# A nanobody interface on an OmpA-like domain

The surface covered by this nanobody consists of one face of a helix, the neighbouring strands and a little loop structure, where valines and leucines lie alongside glutamines and a glutamate. It belongs to an OmpA-like domain-containing protein from a Flavobacteriales bacterium.

Target sequence: MKVEQRNGKVYVSLEAELLFPSGSAIVDEKGRELLAQLGMVIAEQQDLEIIIEGHTDSDKLVSPNFPHNNWELSVLRATSVLEIIRDVPGVNPSILTASGRGEFHPVDESDKSRNRRIEVILAPKLDALFDLLED

Starting nanobody: QVQLVESGGGLVQPGGSLRLSCAASGFTLLAYNLYWVRQAPGKGPEWLSHMSALDDDTKYTDSVKGRFTISRDNAKNTLYLQMNSLKPDDTAVYYCVAVNLVNPSRVYWGQGTQVTVSS

Here is the predicted structure of the unmutated complex.
Amino acid sequence: MKVEQRNGKVYVSLEAELLFPSGSAIVDEKGRELLAQLGMVIAEQQDLEIIIEGHTDSDKLVSPNFPHNNWELSVLRATSVLEIIRDVPGVNPSILTASGRGEFHPVDESDKSRNRRIEVILAPKLDALFDLLED
Amino acid sequence: QVQLVESGGGLVQPGGSLRLSCAASGFTLLAYNLYWVRQAPGKGPEWLSHMSALDDDTKYTDSVKGRFTISRDNAKNTLYLQMNSLKPDDTAVYYCVAVNLVNPSRVYWGQGTQVTVSS
């Protein structure tokens, strides 16, 4: 798990192998413990928007069964993470968004394990207003 | 109702060890960037060590690297500083500091604990 602050937002990056068995969107027990800790931090904060982004590596997933491709896998993984965070006491579900970005936003083109990830973005709601005023 | 309370300071001989504790109440340390800061008589504050919120990333200033270890016990909501190979120059008041991950203007300081390294 890596934590980075940039542009008034907090980015929590979790490699897929910390959360999911290979090729799965079902969170394992170790992943549930990590996400419960993150959910407790989220529950303490006020005036947040939480965006959960799924990302894959460039290896193509082609399957006759759901998920059929990297887009669907990335969304399904983000949804699974959202459901665990939502269930942490004190988390308001209305601030959560799940999204998938497929394979098109790599962080390291030479290291696939770093690209297979979930990003949890903690954004103060006021950031959106300040960004608009600067445009 | 929100507090940071340091303990574990005292008098120790050169080469000795101490473990400082910083117990938090009213908030969860995991949500905060955590620091140990010391102030020796007649000197400005020195930021010794840092532990990032959520993850276990740690950093140390050169003067304590290899001798001091920062750690956090989430179950006890307590921050620690293990201090080994203590020197007279380590004599200071030691503070724990918590800075909120999302809102860095939310900062809490402990009251401090005295460490004295002397024969």

Residues are numbered sequentially along each chain, without an antibody scheme. All structures and outcomes here are computed predictions, not laboratory measurements. Each round mutates the binding loops (CDRs) of the parent, the best design so far, and only improvements are carried forward.

## Contacts with the helix and strands

Round 1 makes Asn100Ala in CDR3, where the asparagine grazes target Gln45. Per the model, the mutation probably impairs recognition of the target. No reliable pose emerges, and so light a contact does not readily explain the loss, although the amide may help shape the loop.

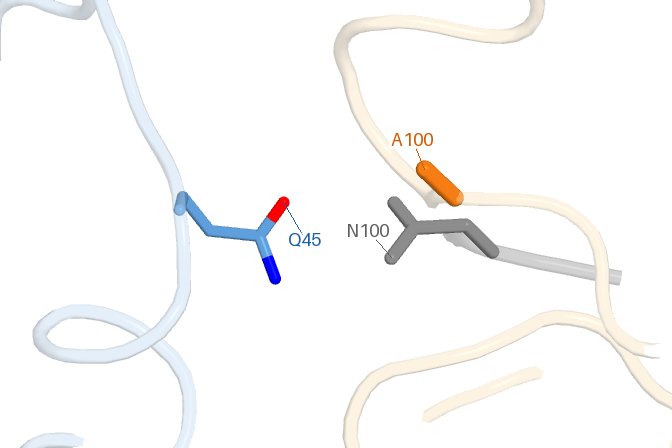
Asn100Ala beside target Gln45, with the old side chain gray, the new one orange and target residues blue. Here and below, any dashes link polar atoms that lie close in one sampled model; the text goes by what most predictions agree on, which may be fewer bonds.

Round 2 combines Leu54Lys + Asp55Ile + Leu101Ala. Binder Leu54 rests against target Val3, Leu38 and Val41, while Asp55 brushes target Met1 and Val3. Binder Leu101 covers target Val3 and Val10 and has a backbone hydrogen bond with Gln5. With these mutations, the binder is predicted to bind far less avidly. Its placement becomes uncertain, plausibly because two hydrophobic contacts are disrupted together.

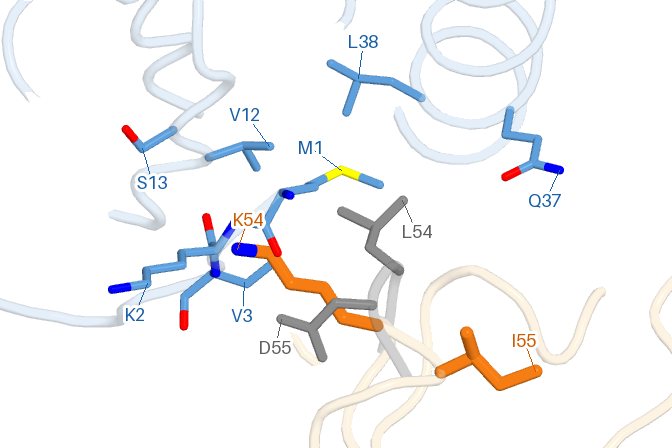
Leu54Lys + Asp55Ile, overlaid on the parent's pose, near target Met1, Val3 and Leu38.

In round 3, Leu30Asn replaces a CDR1 leucine lying against Gln37 and Val41 of the target helix. For this binder, the mutation is expected to hinder binding. The model finds no dependable pose, and a polar amide probably makes a poor partner for the valine.

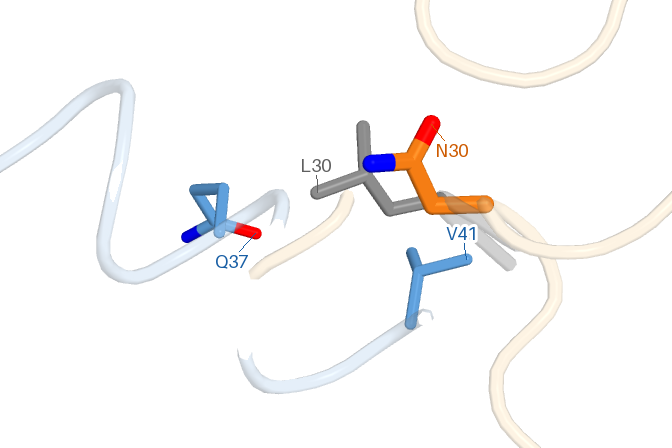
Leu30Asn beside target Gln37 and Val41.

Round 4 applies Leu54Asn to the CDR2 leucine that meets target Val3, Leu38 and Val41. Per the model, this probably impairs recognition severely. The complex is left ill defined, suggesting that the hydrophobic patch between strand and helix needs a nonpolar side chain.

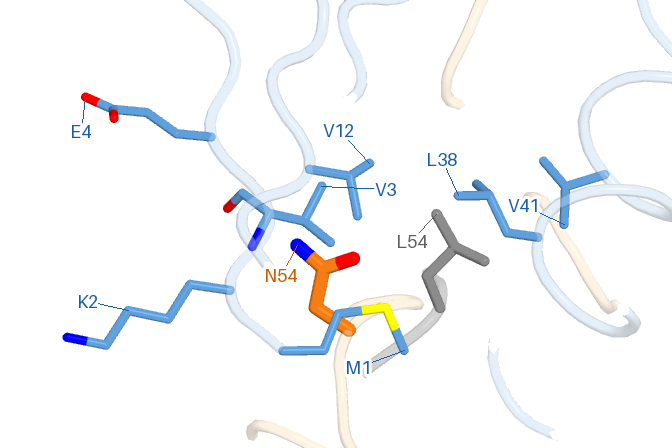
Leu54Asn, overlaid on the parent's pose, near target Val3, Leu38 and Val41.

Round 5 makes Tyr32Asn + Asp55Ile + Leu101Ala. The tyrosine skims target Glu44, the aspartate skims target Met1 and Val3, and the leucine engages target Val3, Gln5 and Val10. The modelled binder may well bind much less avidly. It has no trustworthy pose, and the lost leucine packing is a plausible cause, though it is not tested alone.

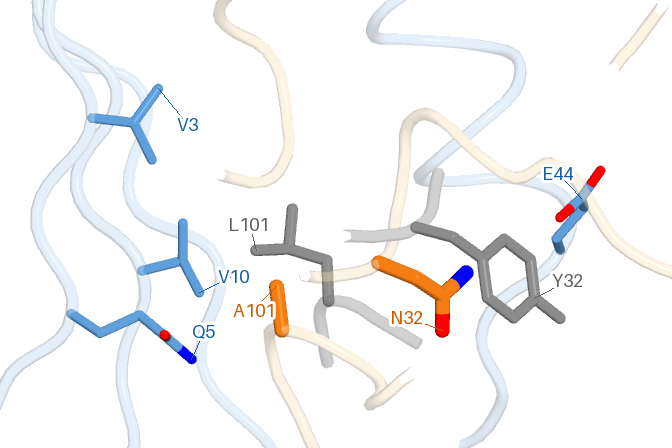
Tyr32Asn + Leu101Ala with target Val3, Gln5, Val10 and Glu44.

Round 6, Leu30Gly, concerns the side chain lying on target Gln37 and Val41. The mutation hinders predicted binding. As with asparagine, the binder cannot be placed reliably, which points to a need for nonpolar bulk against the helix.

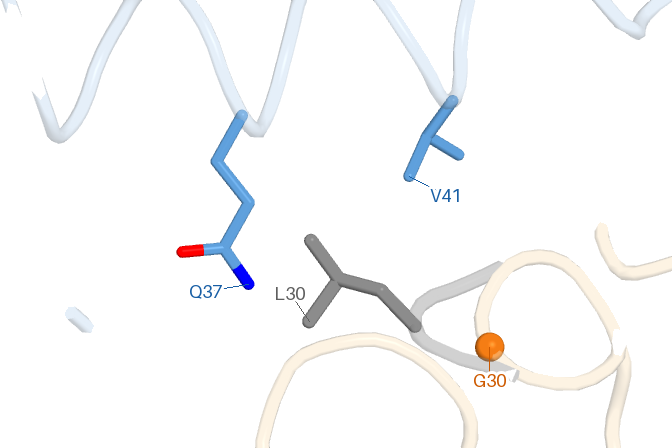
Leu30Gly beside target Gln37 and Val41.

## Along CDR1 and CDR2

Round 7 introduces Leu29Ile at a binder position with no lasting target contact. Per the model, it probably leaves recognition intact, and the parent is retained. Isoleucine likewise stays off the target, so the conservative exchange presumably changes little.

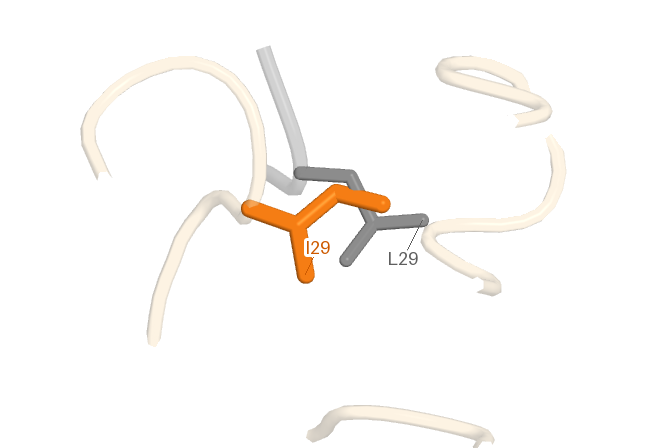
Leu29Ile, with no target residue near enough to show.

Round 8 makes Asp56Gly, also at a position lacking a persistent target contact. The binder is expected to bind much as before, so the mutation is not kept. Glycine gains no contact, and the charge here appears dispensable.

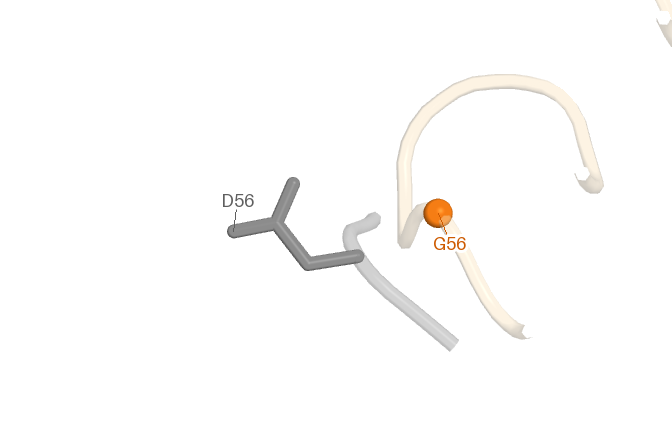
Asp56Gly, with no target residue within drawing range.

Round 9 joins Leu54Glu + Asp55Ser + Leu101Tyr. Between them the leucines cover target Val3, Val10, Leu38 and Val41, and the aspartate grazes target Met1 and Val3. The combination greatly hinders predicted binding. No clear pose remains; a carboxylate on the hydrophobic patch is probably costly, but the other mutations may contribute.

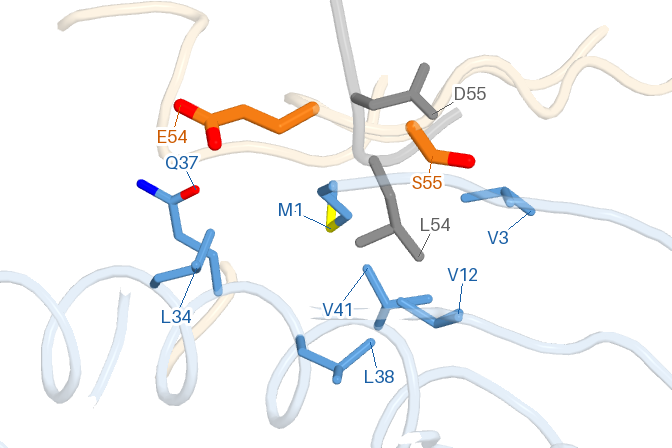
Leu54Glu + Asp55Ser near target Met1, Val3, Leu38 and Val41.

Round 10, Thr28Ile, replaces a threonine that hydrogen-bonds to target Glu44 through both backbone and side chain. Per the model, the mutation probably enhances recognition, and this variant becomes the parent. Binder Ile28 now lies against target Met40 and Glu44, and binder Ala31 also gains contact with Glu44. Packing against the methionine and the glutamate's aliphatic stem seems to outweigh the lost hydrogen bonding.

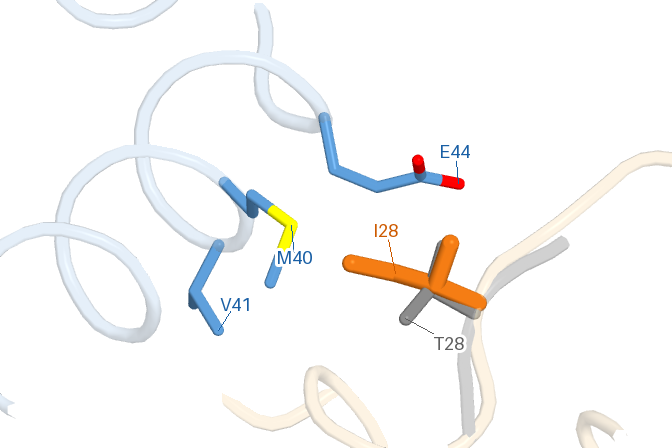
Thr28Ile with target Met40, Val41 and Glu44.

## Around the helix and its adjoining loop

Round 11 makes Asn100Asp; in the new parent, this asparagine hydrogen-bonds to target Gln45. With aspartate, the binder is predicted to bind less avidly. A hydrogen bond to Gln45 persists, so the contacts do not explain the decline, which may reflect the added charge.

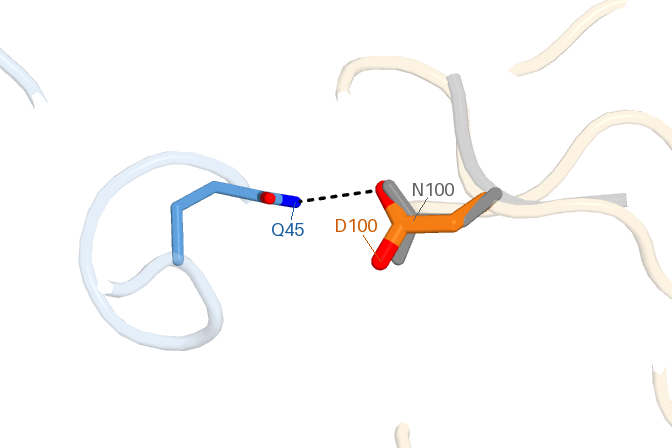
Asn100Asp beside target Gln45.

Round 12 alters CDR1 with Phe27Arg + Leu30Trp + Ala31Tyr. The phenylalanine brushes target Glu44, the leucine meets target Gln37 and Val41, and the alanine sits against target Val41 and Glu44. Together the mutations are expected to hinder binding severely. No pose is well supported, perhaps because two large rings crowd the helix.

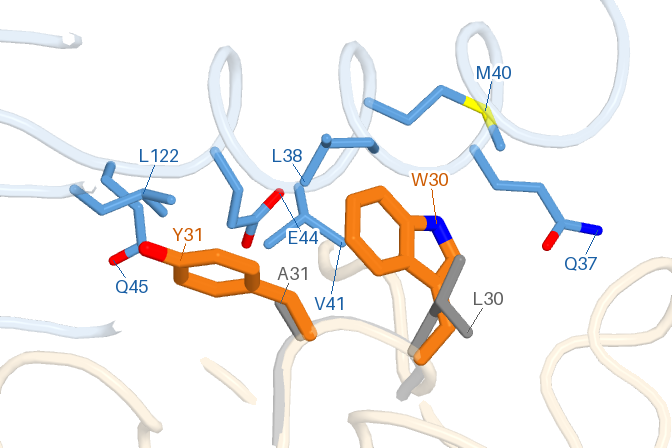
Leu30Trp + Ala31Tyr, overlaid on the parent's pose, near target Gln37, Val41 and Glu44.

Round 13 combines Leu54Pro + Asp55Glu + Asn100Ser. The original residues respectively cover the target's hydrophobic patch, graze its Met1 and Val3, and hydrogen-bond to its Gln45. Per the model, recognition probably suffers greatly. The binder's position is unresolved, and proline may both reduce packing and distort CDR2, although its share is unknown.

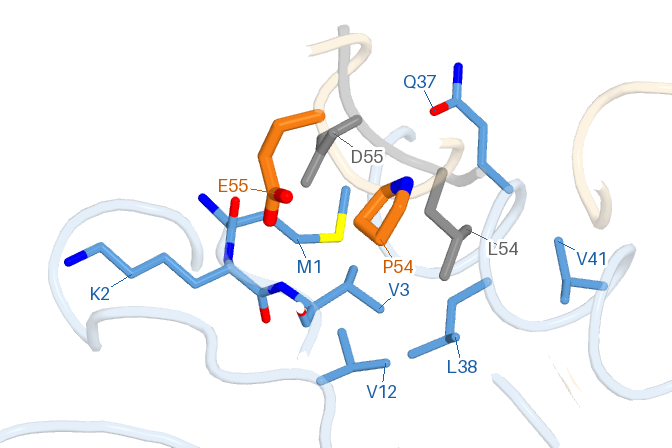
Leu54Pro + Asp55Glu, overlaid on the parent's pose, near target Met1, Val3, Leu38 and Val41.

Round 14, Phe27Arg + Tyr32Lys + Leu54Asn, changes two aromatics that skim target Glu44 and the leucine on target Val3, Leu38 and Val41. The modelled binder may well bind far less avidly. No credible pose appears, despite the positive charges offered to the glutamate. Leu54Asn, very damaging alone in round 4, could suffice to explain this.

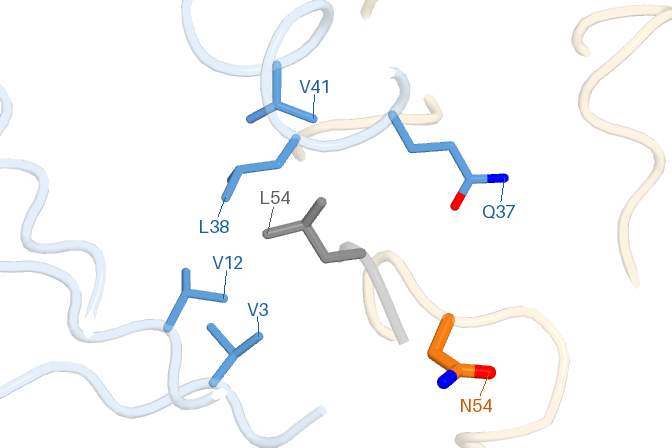
Leu54Asn in this variant, overlaid on the parent's pose, near target Val3, Leu38 and Val41.

Round 15 isolates Asn100Ser, replacing the amide bonded to target Gln45. For this binder, the mutation hinders predicted binding. Serine holds no steady contact, and binder Ile28 and Ala31 both lose their packing against target Glu44. The shorter side chain probably cannot reach its partner, letting CDR1 shift as well.

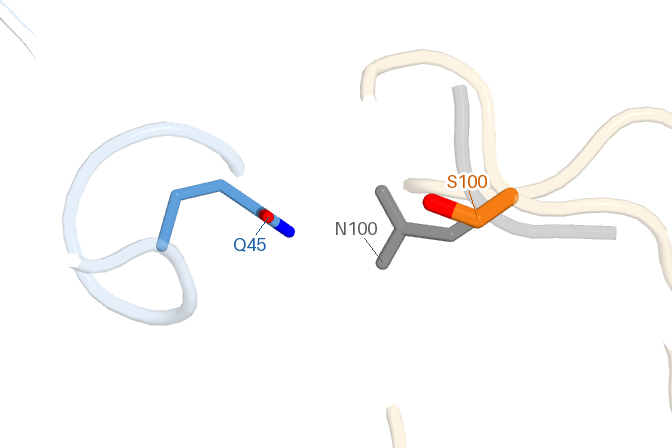
Asn100Ser beside target Gln45.

Round 16 replaces the same partner of target Gln45 through Asn100Tyr. Per the model, this probably impairs recognition sharply. The ring leans on Gln45 without the hydrogen bond, binder Ala31 gains a backbone hydrogen bond with that glutamine, and binder Val102 leaves it for target Pro124. The bulky ring seems to force a less favorable arrangement despite these new contacts.

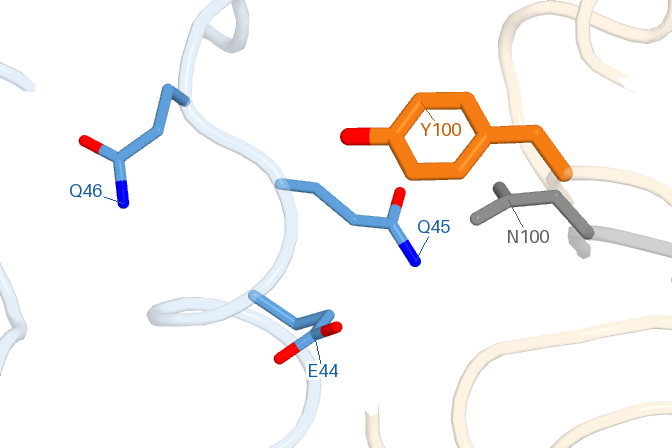
Asn100Tyr with target Glu44, Gln45 and Gln46.

## Across the binding loops

Round 17 makes Ile28Asn + Leu30Phe + Leu101Gly. The isoleucine contacts target Met40 and Glu44, the first leucine target Gln37 and Val41, and the second target Val3 and Val10. The binder is expected to bind much less avidly. It cannot be positioned with confidence, plausibly because packing is disturbed on helix and strands at once.

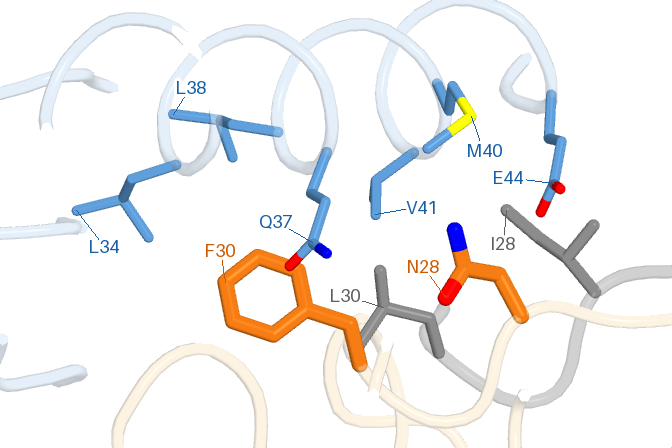
Ile28Asn + Leu30Phe near target Gln37, Met40, Val41 and Glu44.

Round 18 combines Ser52Gly + Asp56Gly + Val99Ile, all at binder positions without sustained target contact. The combination helps predicted binding and is carried forward. The new residues also make no steady contact, so the benefit is presumably indirect, perhaps through loop shape. Asp56Gly alone is neutral in an earlier parent, and no single mutation can be credited.

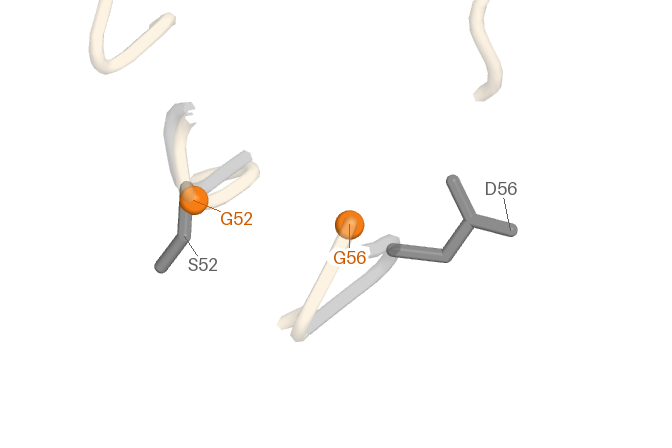
Ser52Gly + Asp56Gly, with no target residue close enough to show.

## The interface as a whole

The best design carries Thr28Ile + Ser52Gly + Asp56Gly + Val99Ile. Its predicted binding is far better than that of the starting nanobody, although confidence in the modelled interface is moderate.

Final nanobody: QVQLVESGGGLVQPGGSLRLSCAASGFILLAYNLYWVRQAPGKGPEWLSHMGALDGDTKYTDSVKGRFTISRDNAKNTLYLQMNSLKPDDTAVYYCVAINLVNPSRVYWGQGTQVTVSS

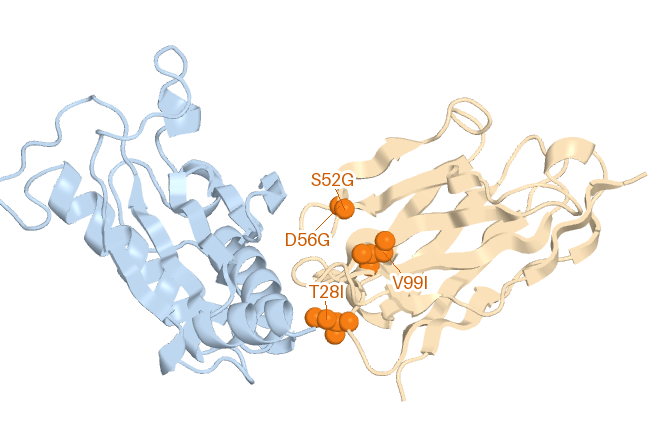
The final complex, with the target pale blue, the binder pale orange and side chains that differ from the start as orange spheres.

The predictions favor a binder that lays aliphatic side chains across the target's helix and strands. The clearest case is binder Leu54, spanning target Val3, Leu38 and Val41. Along the helix, they favor leucine at binder position 30, against target Gln37 and Val41, and isoleucine over threonine at 28, against target Met40 and Glu44. At binder position 100 they prefer the neutral amide of asparagine, facing target Gln45, to alanine, serine, aspartate or tyrosine.

Other contacts appear in the final model but are never tested singly. Binder Leu101 covers target Val3, Gln5 and Val10, binder Val102 meets target Gln45 and Leu48, and the small binder Ala31 fits against the helix. Binder Asp55 hydrogen-bonds to the backbone of target Val3.

The predictions argue against polar residues at binder positions 30 and 54, against removing the side chain at 30 and, less certainly, against large rings at 30 and 31 or a shortened side chain at 101. They favor preserving these contacts while exploring nearby loop positions, where a gain can come without any direct contact.